Substitutions in a minibinder against an Oscillospiraceae STAS domain protein

The surface that the binder covered was a patch of helix and loop, with small and hydrophobic side chains lying among polar and charged ones. It belonged to a STAS domain-containing protein from Oscillospiraceae, and the binder was a 93-residue minibinder. All structures and binding outcomes described here were computed, not measured.

Target sequence: MINVELDSKKKAVKVTASGMLKADEVNSYLNELQEIVKKIDPSQYALIIDAREQKAIAPDALPCLEKALKLYTEIPFAKRFSVVLESAVAMQQVKRVGKDEVDQFIMVTSVEEVYKNL

Starting binder: SKFKVDEDELSPDMAKRLEKLLEKIEKFEIYEEIGMALVVLIKARAKAGKTGSKKAAEDADVALEVISWIIDDSDDEELKKLKEEIEKLAEEN

Co-folded model of the target and the binder:
């Protein structure tokens, strides 16, 4: 499962991912993210990726993950945070398809840590 | 092989058996994903058995679940037979 929510009080776009992700889920989420971004000035917002419960992405969805990582860096968010992934498989998938993009994220151990750094 | 394993992580016998299994899966289009998850599985099982690490045990369980999910979704009978070999290798740590 992958969800996105807008918090206009905290000026954050928060993505939460869990379990095994398929291409349909990633594509549907990316469409929703882009619709949210149209409603805001992204330069005033932090992006928060909380994928601690993400186990893996399907092999045929890895191109979608690559697109997602590029999109995160192309949208001019004020800051980009990622909560450290717990799954070794998921971490290696992200490193393989988006090593350069991941370097643009501030790594944190909890969402509360993000809000302390806003 | 593409996947490196340090001598300290696995016994020489386990490392050799892992390498042979990686060679069997190399011909499949999804080799890199299965191979990566297989190395994670075997190393994490070995670490969990050696250290009692709960994190390593969880990594192994997730890696096995991912391998099973990928193989079952492939609908490839040869890969399904190899799944049994993968499971046996994982249990021998």
């Amino acid at each position: 499962m992958i969800n996105v929510e807008l918090d206009s009080k905290k000026k954050a776009v928060k993505v939460t991912a869990s379990g095994m992700l398929k291409a349909d889920e990633v594509n549907s989420y990316l469409n929703e993210l882009q619709e949210i971004v149209k409603k805001i000035d992204p330069s005033q917002y932090a992006l928060i990726i909380d994928a601690r419960e993400q186990k893996a992405i399907a092999p045929d969805a890895l191109p979608c993950l690559e697109k997602a990582l590029k999109l995160y860096t192309e949208i001019p968010f004020a800051k980009r945070f990622s909560v450290v992934l717990e799954s070794a498989v998921a971490m290696q998938q992200v490193k393989r398809v988006g090593k350069d993009e991941v370097d643009q994220f501030i790594m944190v151990t909890s969402v509360e840590e993000v809000y302390k750094n806003l | 092989s593409k996947f490196k394993v340090d001598e300290d992580e696995l016994s020489p016998d386990m490392a050799k058996r892992l390498e042979k299994l990686l060679e069997k899966i190399e011909k499949f289009e999804i080799y890199e994903e299965i191979g990566m998850a297989l190395v994670v599985l075997i190393k994490a099982r070995a670490k969990a058995g050696k250290t009692g690490s709960k994190k390593a045990a969880e990594d192994a369980d997730v890696a096995l679940e991912v391998i099973s999910w990928i193989i079952d979704d492939s609908d490839d009978e040869e890969l399904k037979k190899l799944k049994e070999e993968i499971e046996k290798l994982a249990e021998e740590n």

In the starting model, binder helix 2 placed Glu32 and Glu33 against target Arg96, and Met36 and Val40 against target Val89. Binder helix 3 ran past the target loops bearing Met20, Lys55 and Glu86. Each variant was made from, and compared with, the best design so far, called the reference. Substitutions always refer to the binder.

1. With Asp59Pro in place, the binder was predicted to underperform the reference by a wide margin. Asp59, in helix 3, had only grazed target Glu86, Ser87 and Ala88, yet the variant could not be placed on the target with confidence. Proline lacks a backbone NH and may have distorted the helix, or the site may have needed a polar side chain.

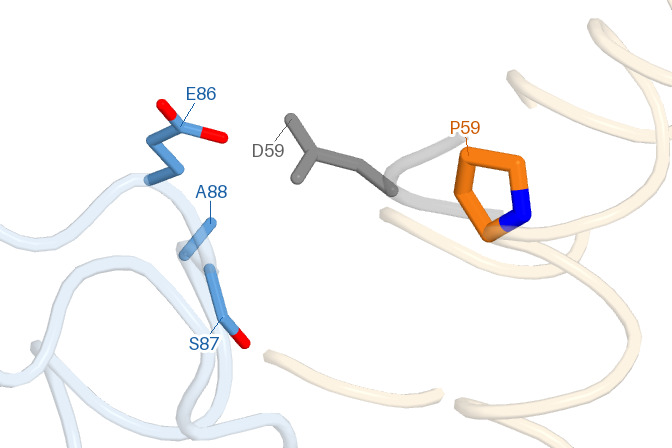
Binder Asp59Pro near target Glu86, Ser87 and Ala88, with the old side chain gray, the new one orange and target residues blue. Here and below, any dashes link polar atoms that lie close in one sampled model; only those that persist from model to model count as bonds in the text.

2. As a result of Asp59Leu, much predicted affinity was lost. Again there was no reliable binding pose. Leucine suits helices well, so helix distortion could hardly explain both results. More likely, the place where the target's loop entered a helix favored a small polar partner.

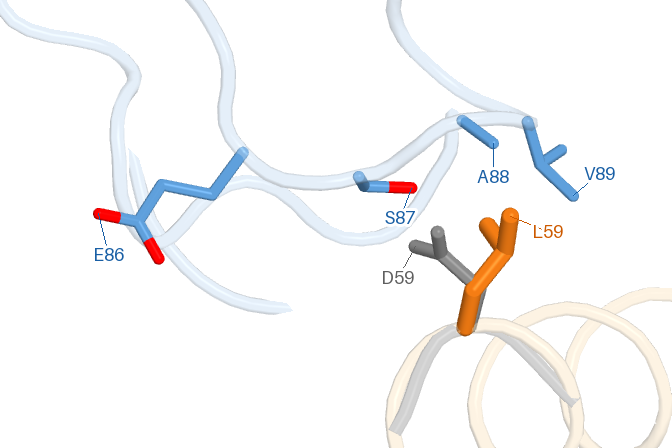
Binder Asp59Leu, laid onto the earlier design's pose, with target Glu86, Ser87, Ala88 and Val89.

3. After Val62Gln, the binder showed parity with the reference in predicted affinity. Like the valine, this helix 3 glutamine lay against target Lys55, and it added hydrogen bonds to target Ser87 and the Ala56 backbone. However, binder Glu65 lost its salt bridge and binder Val66 its packing on target Ala56 and Val89, so gains and losses may have cancelled. The starting design remained the reference.

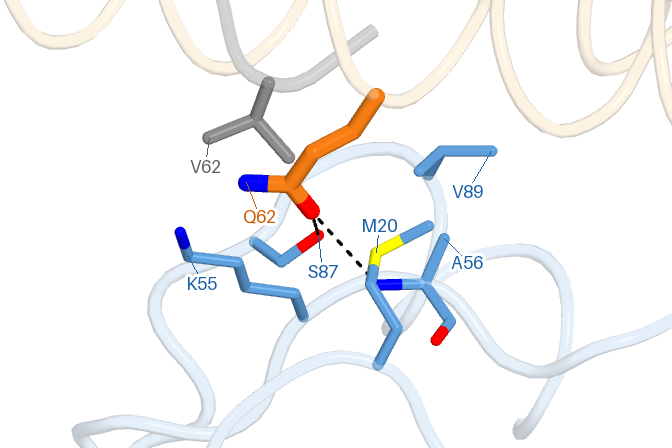
Binder Val62Gln with target Met20, Lys55, Ala56, Ser87 and Val89.

4. For Glu65Gln, the prediction was improved binding. This helix 3 residue kept its contact with target Met20 but gave up the salt bridge to target Lys55. Binder Val62 now reached target Met20 and Val89, and binder Trp69 reached Pro59, while binder Met36 and Val66 lost some packing. A neutral amide was perhaps easier to accommodate beside a methionine than a charge was. This variant became the reference.

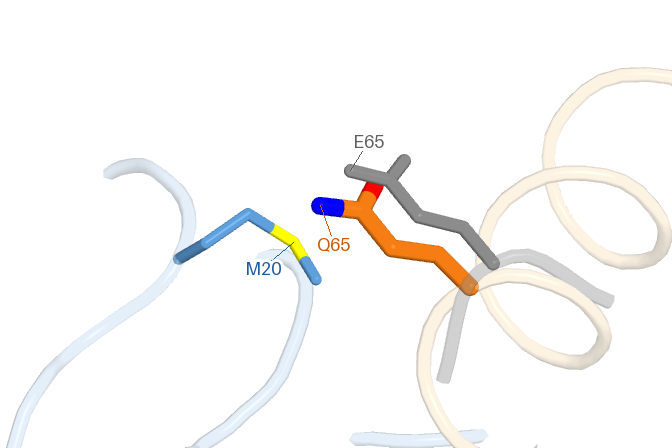
Binder Glu65Gln beside target Met20, with the old binder laid onto the new pose.

5. With Glu33Gln in place, the binder fell far below the reference in the prediction. From helix 2, Glu33 had packed on target Pro59 and Leu62, hydrogen-bonded to Gln93 and paired with Arg96. Glutamine kept only the Leu62 contact. Since the side chains are almost the same shape, the missing charge was the likely cause.

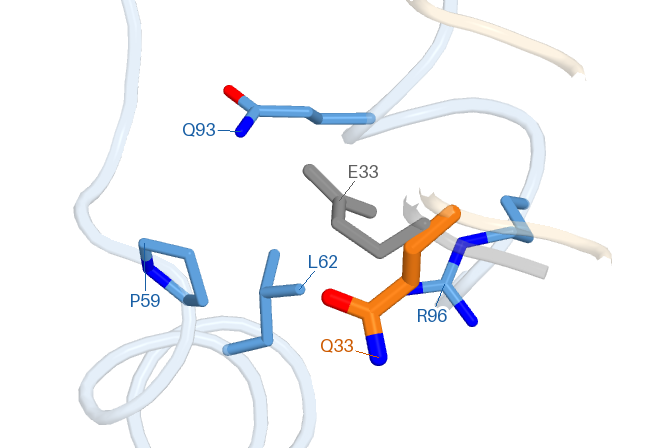
Binder Glu33Gln with target Pro59, Leu62, Gln93 and Arg96.

6. As a result of Lys55Glu/Ile70Met, both in helix 3, predicted affinity dropped sharply. Binder residue 55 traded a hydrogen bond to the target Glu86 backbone for a salt bridge to the target's own Lys55, while Met70 lost the isoleucine's contact with target Pro59. The pose shifted, costing binder Glu32 its salt bridge and Glu33 its packing. The new charge pair may have drawn the binder out of position, but neither substitution was isolated here.

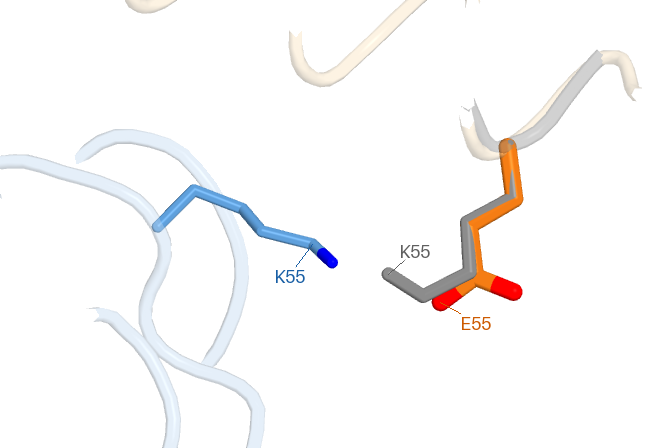
Binder Lys55Glu beside target Lys55, with the old binder laid onto the new pose.

7. After Lys55Asn/Asp59Asn, the binder showed a loss in predicted affinity. The shorter Asn55 no longer hydrogen-bonded to the target Glu86 backbone. In the reference, Asp59 had by now both bonded to the backbone of target Ala88 and packed against that residue; Asn59 kept only the bond. A looser hold on this edge was plausible, though the blame could not be divided.

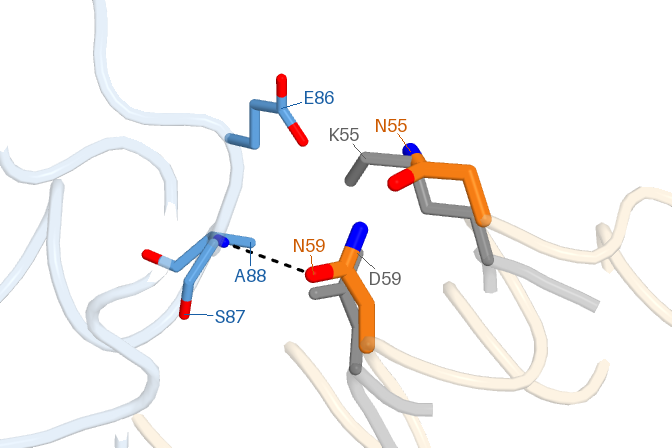
Binder Lys55Asn/Asp59Asn with target Glu86, Ser87 and Ala88.

8. For Glu32Trp, predicted binding was essentially unchanged, and the reference was kept. The helix 2 tryptophan replaced a salt bridge to target Arg96 with packing on Gln92 and Arg96. Binder Glu33 also lost its bonds to target Gln93 and Arg96. The broad ring may have compensated, which suggested that those polar links were not indispensable in every setting.

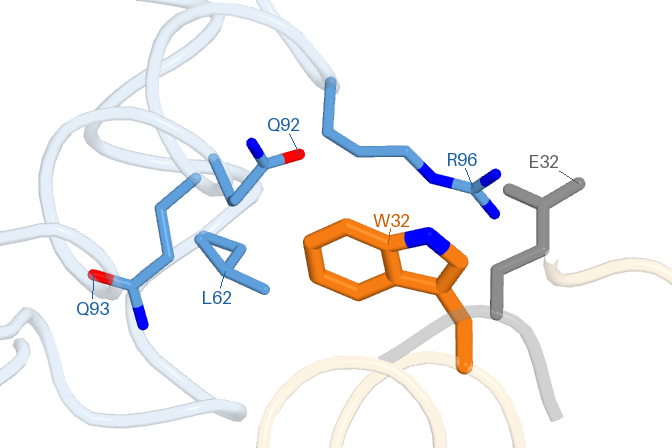
Binder Glu32Trp with target Leu62, Gln92, Gln93 and Arg96.

9. With Val66Tyr in place, the binder was predicted to outperform the reference. Val66, in helix 3, had been only just within reach of the target. Tyrosine packed against target Met20, Ala56, Pro59 and Val89 and hydrogen-bonded to Gln93 and the Ile57 backbone. Binder Val40 and Val62 lost some packing, but filling this hollow with a ring and a polar tip apparently outweighed that. The substitution was carried forward.

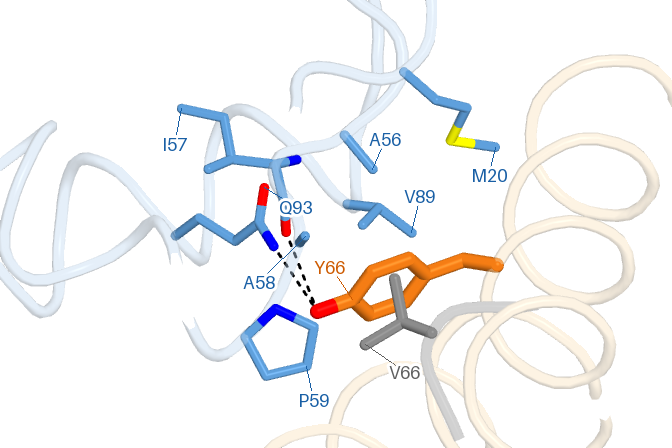
Binder Val66Tyr with target Met20, Ala56, Ile57, Ala58, Pro59, Val89 and Gln93.

10. As a result of Val62Gln, now on a binder carrying Gln65 and Tyr66, predicted affinity fell steeply. Glutamine again lay on target Lys55 and bonded to Ser87, but its earlier bond to the Ala56 backbone was absent, and binder Tyr66 lost contact with target Met20. A substitution that had been neutral in variant 3 may now have interfered with the seating of the tyrosine.

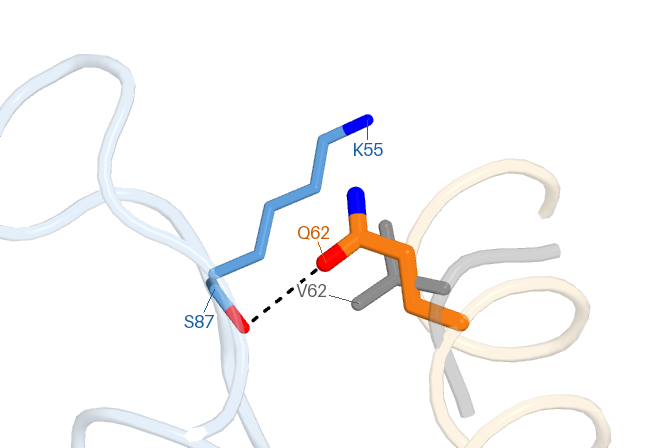
Binder Val62Gln with target Lys55 and Ser87.

11. After Ile34Leu/Val40Ile, both in helix 2, the binder showed a gain in predicted affinity. Residue 34 had no lasting contact with the target before or after. Ile40, longer by a carbon, packed on target Ala88 and Val89, which valine had only skimmed. That was the visible explanation, although Leu34 could have helped within the binder's fold. Both substitutions entered the reference.

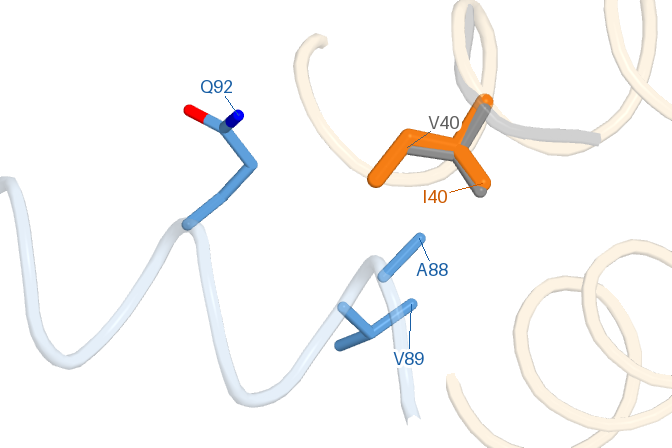
Binder Val40Ile with target Ala88, Val89 and Gln92.

12. For Val62Ala, the prediction was much weaker binding. Valine had rested against target Lys55, whereas alanine merely brushed target Met20. Together with the glutamine results, this suggested that the position needed enough bulk to meet the lysine and, with Tyr66 present, a compact nonpolar shape.

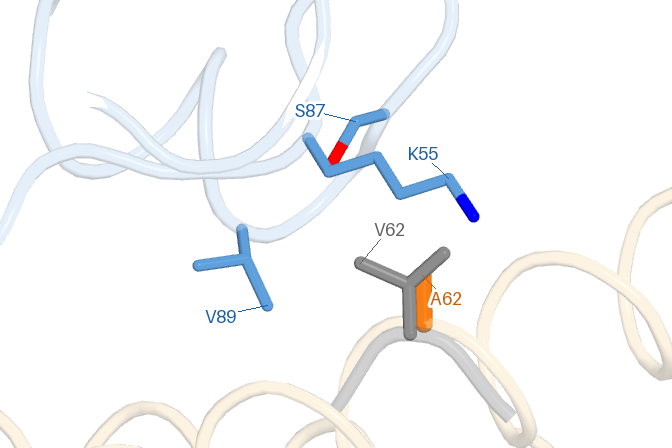
Binder Val62Ala with target Lys55, Ser87 and Val89.

13. With Ile40Thr/Asp59Asn in place, the binder matched the reference in the prediction, and neither substitution was kept. Thr40 held on to target Val89 but not Ala88. Asn59 preserved the aspartate's packing and backbone bond at target Ala88, and binder Lys55 gained a salt bridge to target Glu86. Position 59 thus seemed able to do without a charge, although the substitutions could have offset each other.

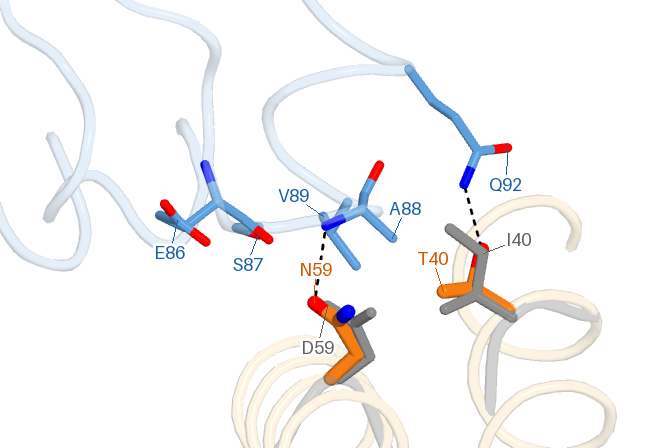
Binder Ile40Thr/Asp59Asn with target Glu86, Ser87, Ala88, Val89 and Gln92.

14. As a result of Ile70Met, predicted affinity was neither gained nor lost, so isoleucine stayed. Either hydrophobic side chain covered target Pro59. This pointed toward Lys55Glu as the trouble in variant 6, though the surrounding binder had changed since then.

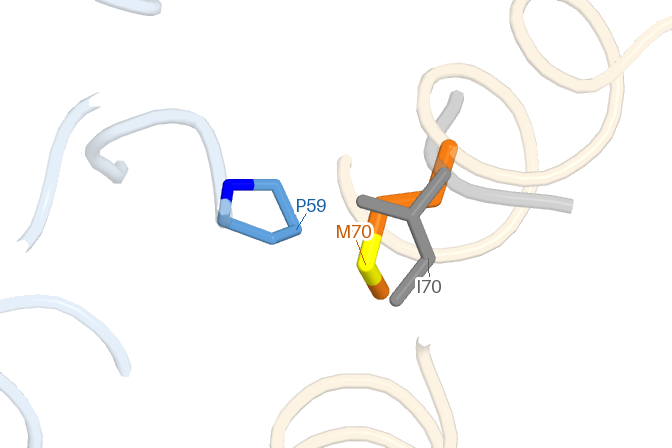
Binder Ile70Met beside target Pro59.

15. After Asp59Leu/Tyr66Phe, the binder showed a large loss in predicted affinity and took a different pose. Leu59 left target Ala88 and ended up loosely near target Pro59 and Leu62. Phe66 packed on target Met20, Ile57, Ala58 and Pro59, but without a hydroxyl it lacked the tyrosine's hydrogen bonds. Since Asp59Leu alone had been very damaging earlier, this did not establish what the hydroxyl was worth.

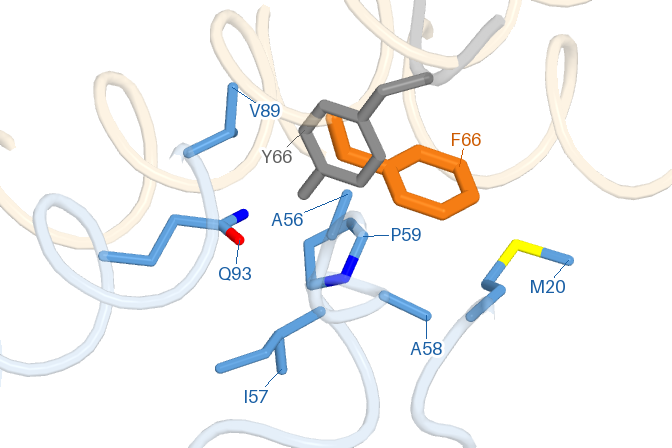
Binder Tyr66Phe with target Met20, Ala56, Ile57, Ala58, Pro59, Val89 and Gln93.

16. For Tyr66Trp, predicted binding was greatly weakened. Tryptophan kept the contact with target Ala56 and the bond to the Ile57 backbone, but lost Met20, Pro59, Val89 and Gln93. Binder Glu33 and Met36 lost contacts too, as if the larger ring had propped helix 2 away from the target. A new salt bridge from binder Glu58 to target Lys55 did not make up for it.

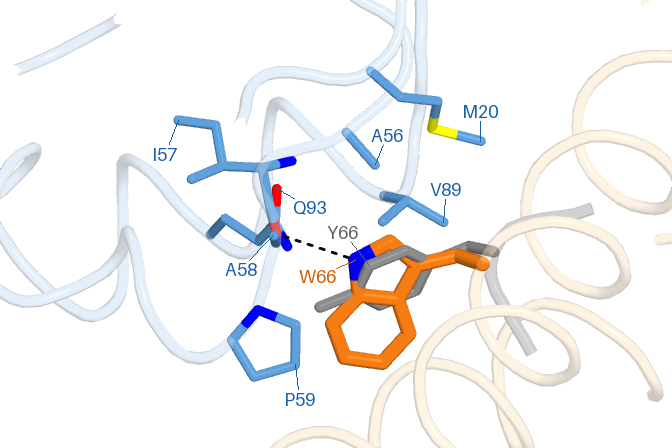
Binder Tyr66Trp with target Met20, Ala56, Ile57, Ala58, Pro59, Val89 and Gln93.

17. With Met36Leu in place, the binder was predicted to equal the reference, which was retained. Leucine packed from helix 2 on target Val89 and Gln92, just as methionine had. Target Pro59 exchanged its contact with binder Tyr66 for one with binder Ile30. A medium-sized hydrophobic side chain seemed sufficient at position 36.

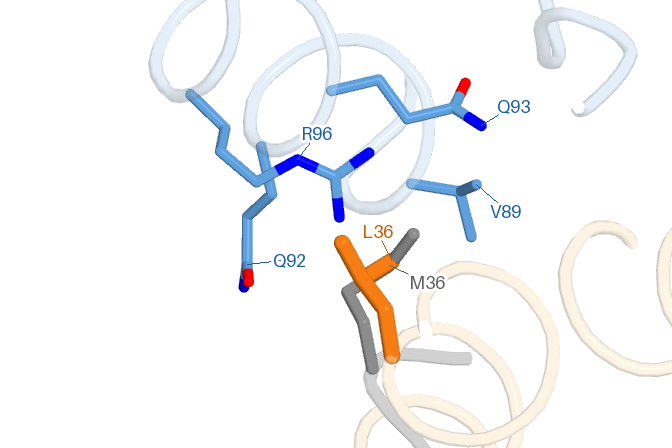
Binder Met36Leu with target Val89, Gln92, Gln93 and Arg96.

18. As a result of Ala63Pro, predicted affinity hardly moved, and alanine was kept. Proline packed on target Val89, which alanine had scarcely reached, and binder Val62 joined it there. Meanwhile, binder Lys55 and Asp59 lost their hold on target Glu86 and Ala88. The extra packing may have balanced those losses, and the model evidently tolerated a proline at this point in helix 3.

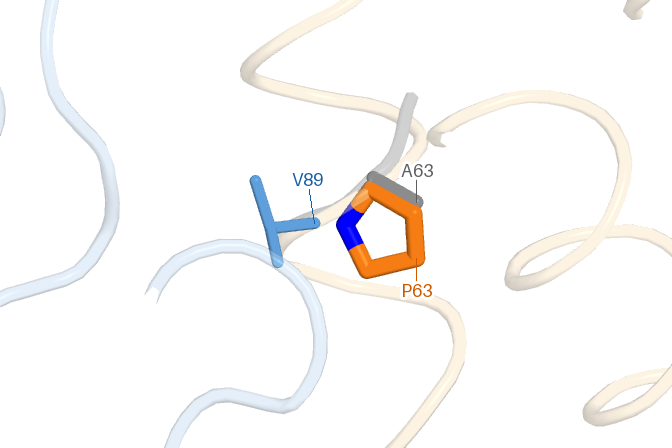
Binder Ala63Pro beside target Val89.

19. After Tyr66Ala, the binder showed a severe loss in predicted affinity. The tyrosine's packing and hydrogen bonds gave way to a faint contact with target Val89. Binder Glu33 also came off target Pro59, and binder Gln65 lost a hydrogen bond it had been making to target Lys55. A methyl group presumably left the hollow empty and its neighbors poorly supported.

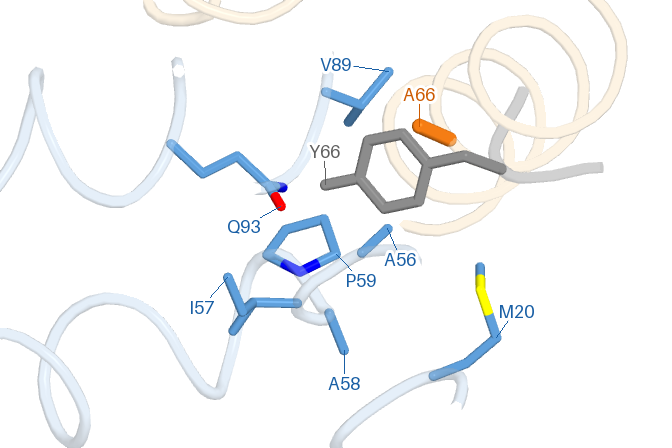
Binder Tyr66Ala with target Met20, Ala56, Ile57, Ala58, Pro59, Val89 and Gln93.

The best design overall was variant 11, carrying Ile34Leu/Val40Ile/Glu65Gln/Val66Tyr. It was predicted to bind far better than the starting binder, with a confidently modelled interface.

Final binder: SKFKVDEDELSPDMAKRLEKLLEKIEKFEIYEELGMALVILIKARAKAGKTGSKKAAEDADVALQYISWIIDDSDDEELKKLKEEIEKLAEEN

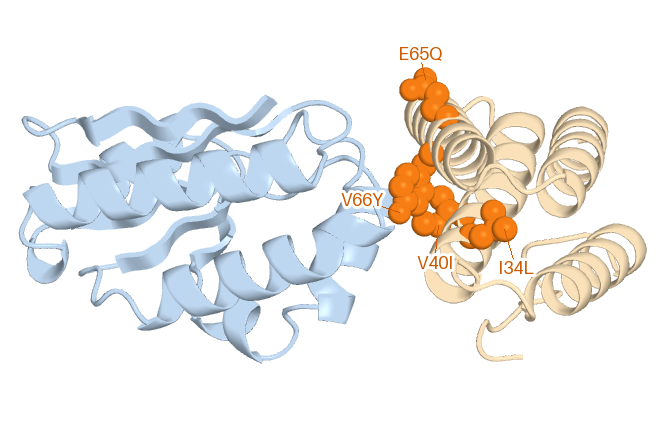
The whole final complex, with the target pale blue, the binder pale orange and the side chains that differ from the start as orange spheres.

Taken together, the predictions favored a tyrosine at binder position 66, filling the space among target Met20, Ala56, Pro59 and Val89 while bonding to Gln93 and the Ile57 backbone. Around it they favored hydrophobic cover: binder Val62 on target Lys55, methionine or leucine at 36 on Val89 and Gln92, and isoleucine or methionine at 70 on Pro59. Binder Ile40 on target Ala88 and Val89 came with a gain but was never tested alone. Binder Trp69, over target Met20, Lys22 and Ala58, was never varied.

Among the polar binder positions, the models preferred glutamate at 33 facing target Gln93 and Arg96, neutral glutamine at 65, and a small hydrogen-bonding residue at 59, aspartate or probably asparagine, beside target Ala88. Lysine at binder 55, reaching the target Glu86 backbone, looked worth keeping, on evidence from paired substitutions only. The predictions argued against proline or leucine at 59, glutamine at 33, alanine or tryptophan at 66, and alanine or glutamine at 62 once the tyrosine was present. They also gave little reward for an added salt bridge or hydrogen bond when it came at the expense of packing.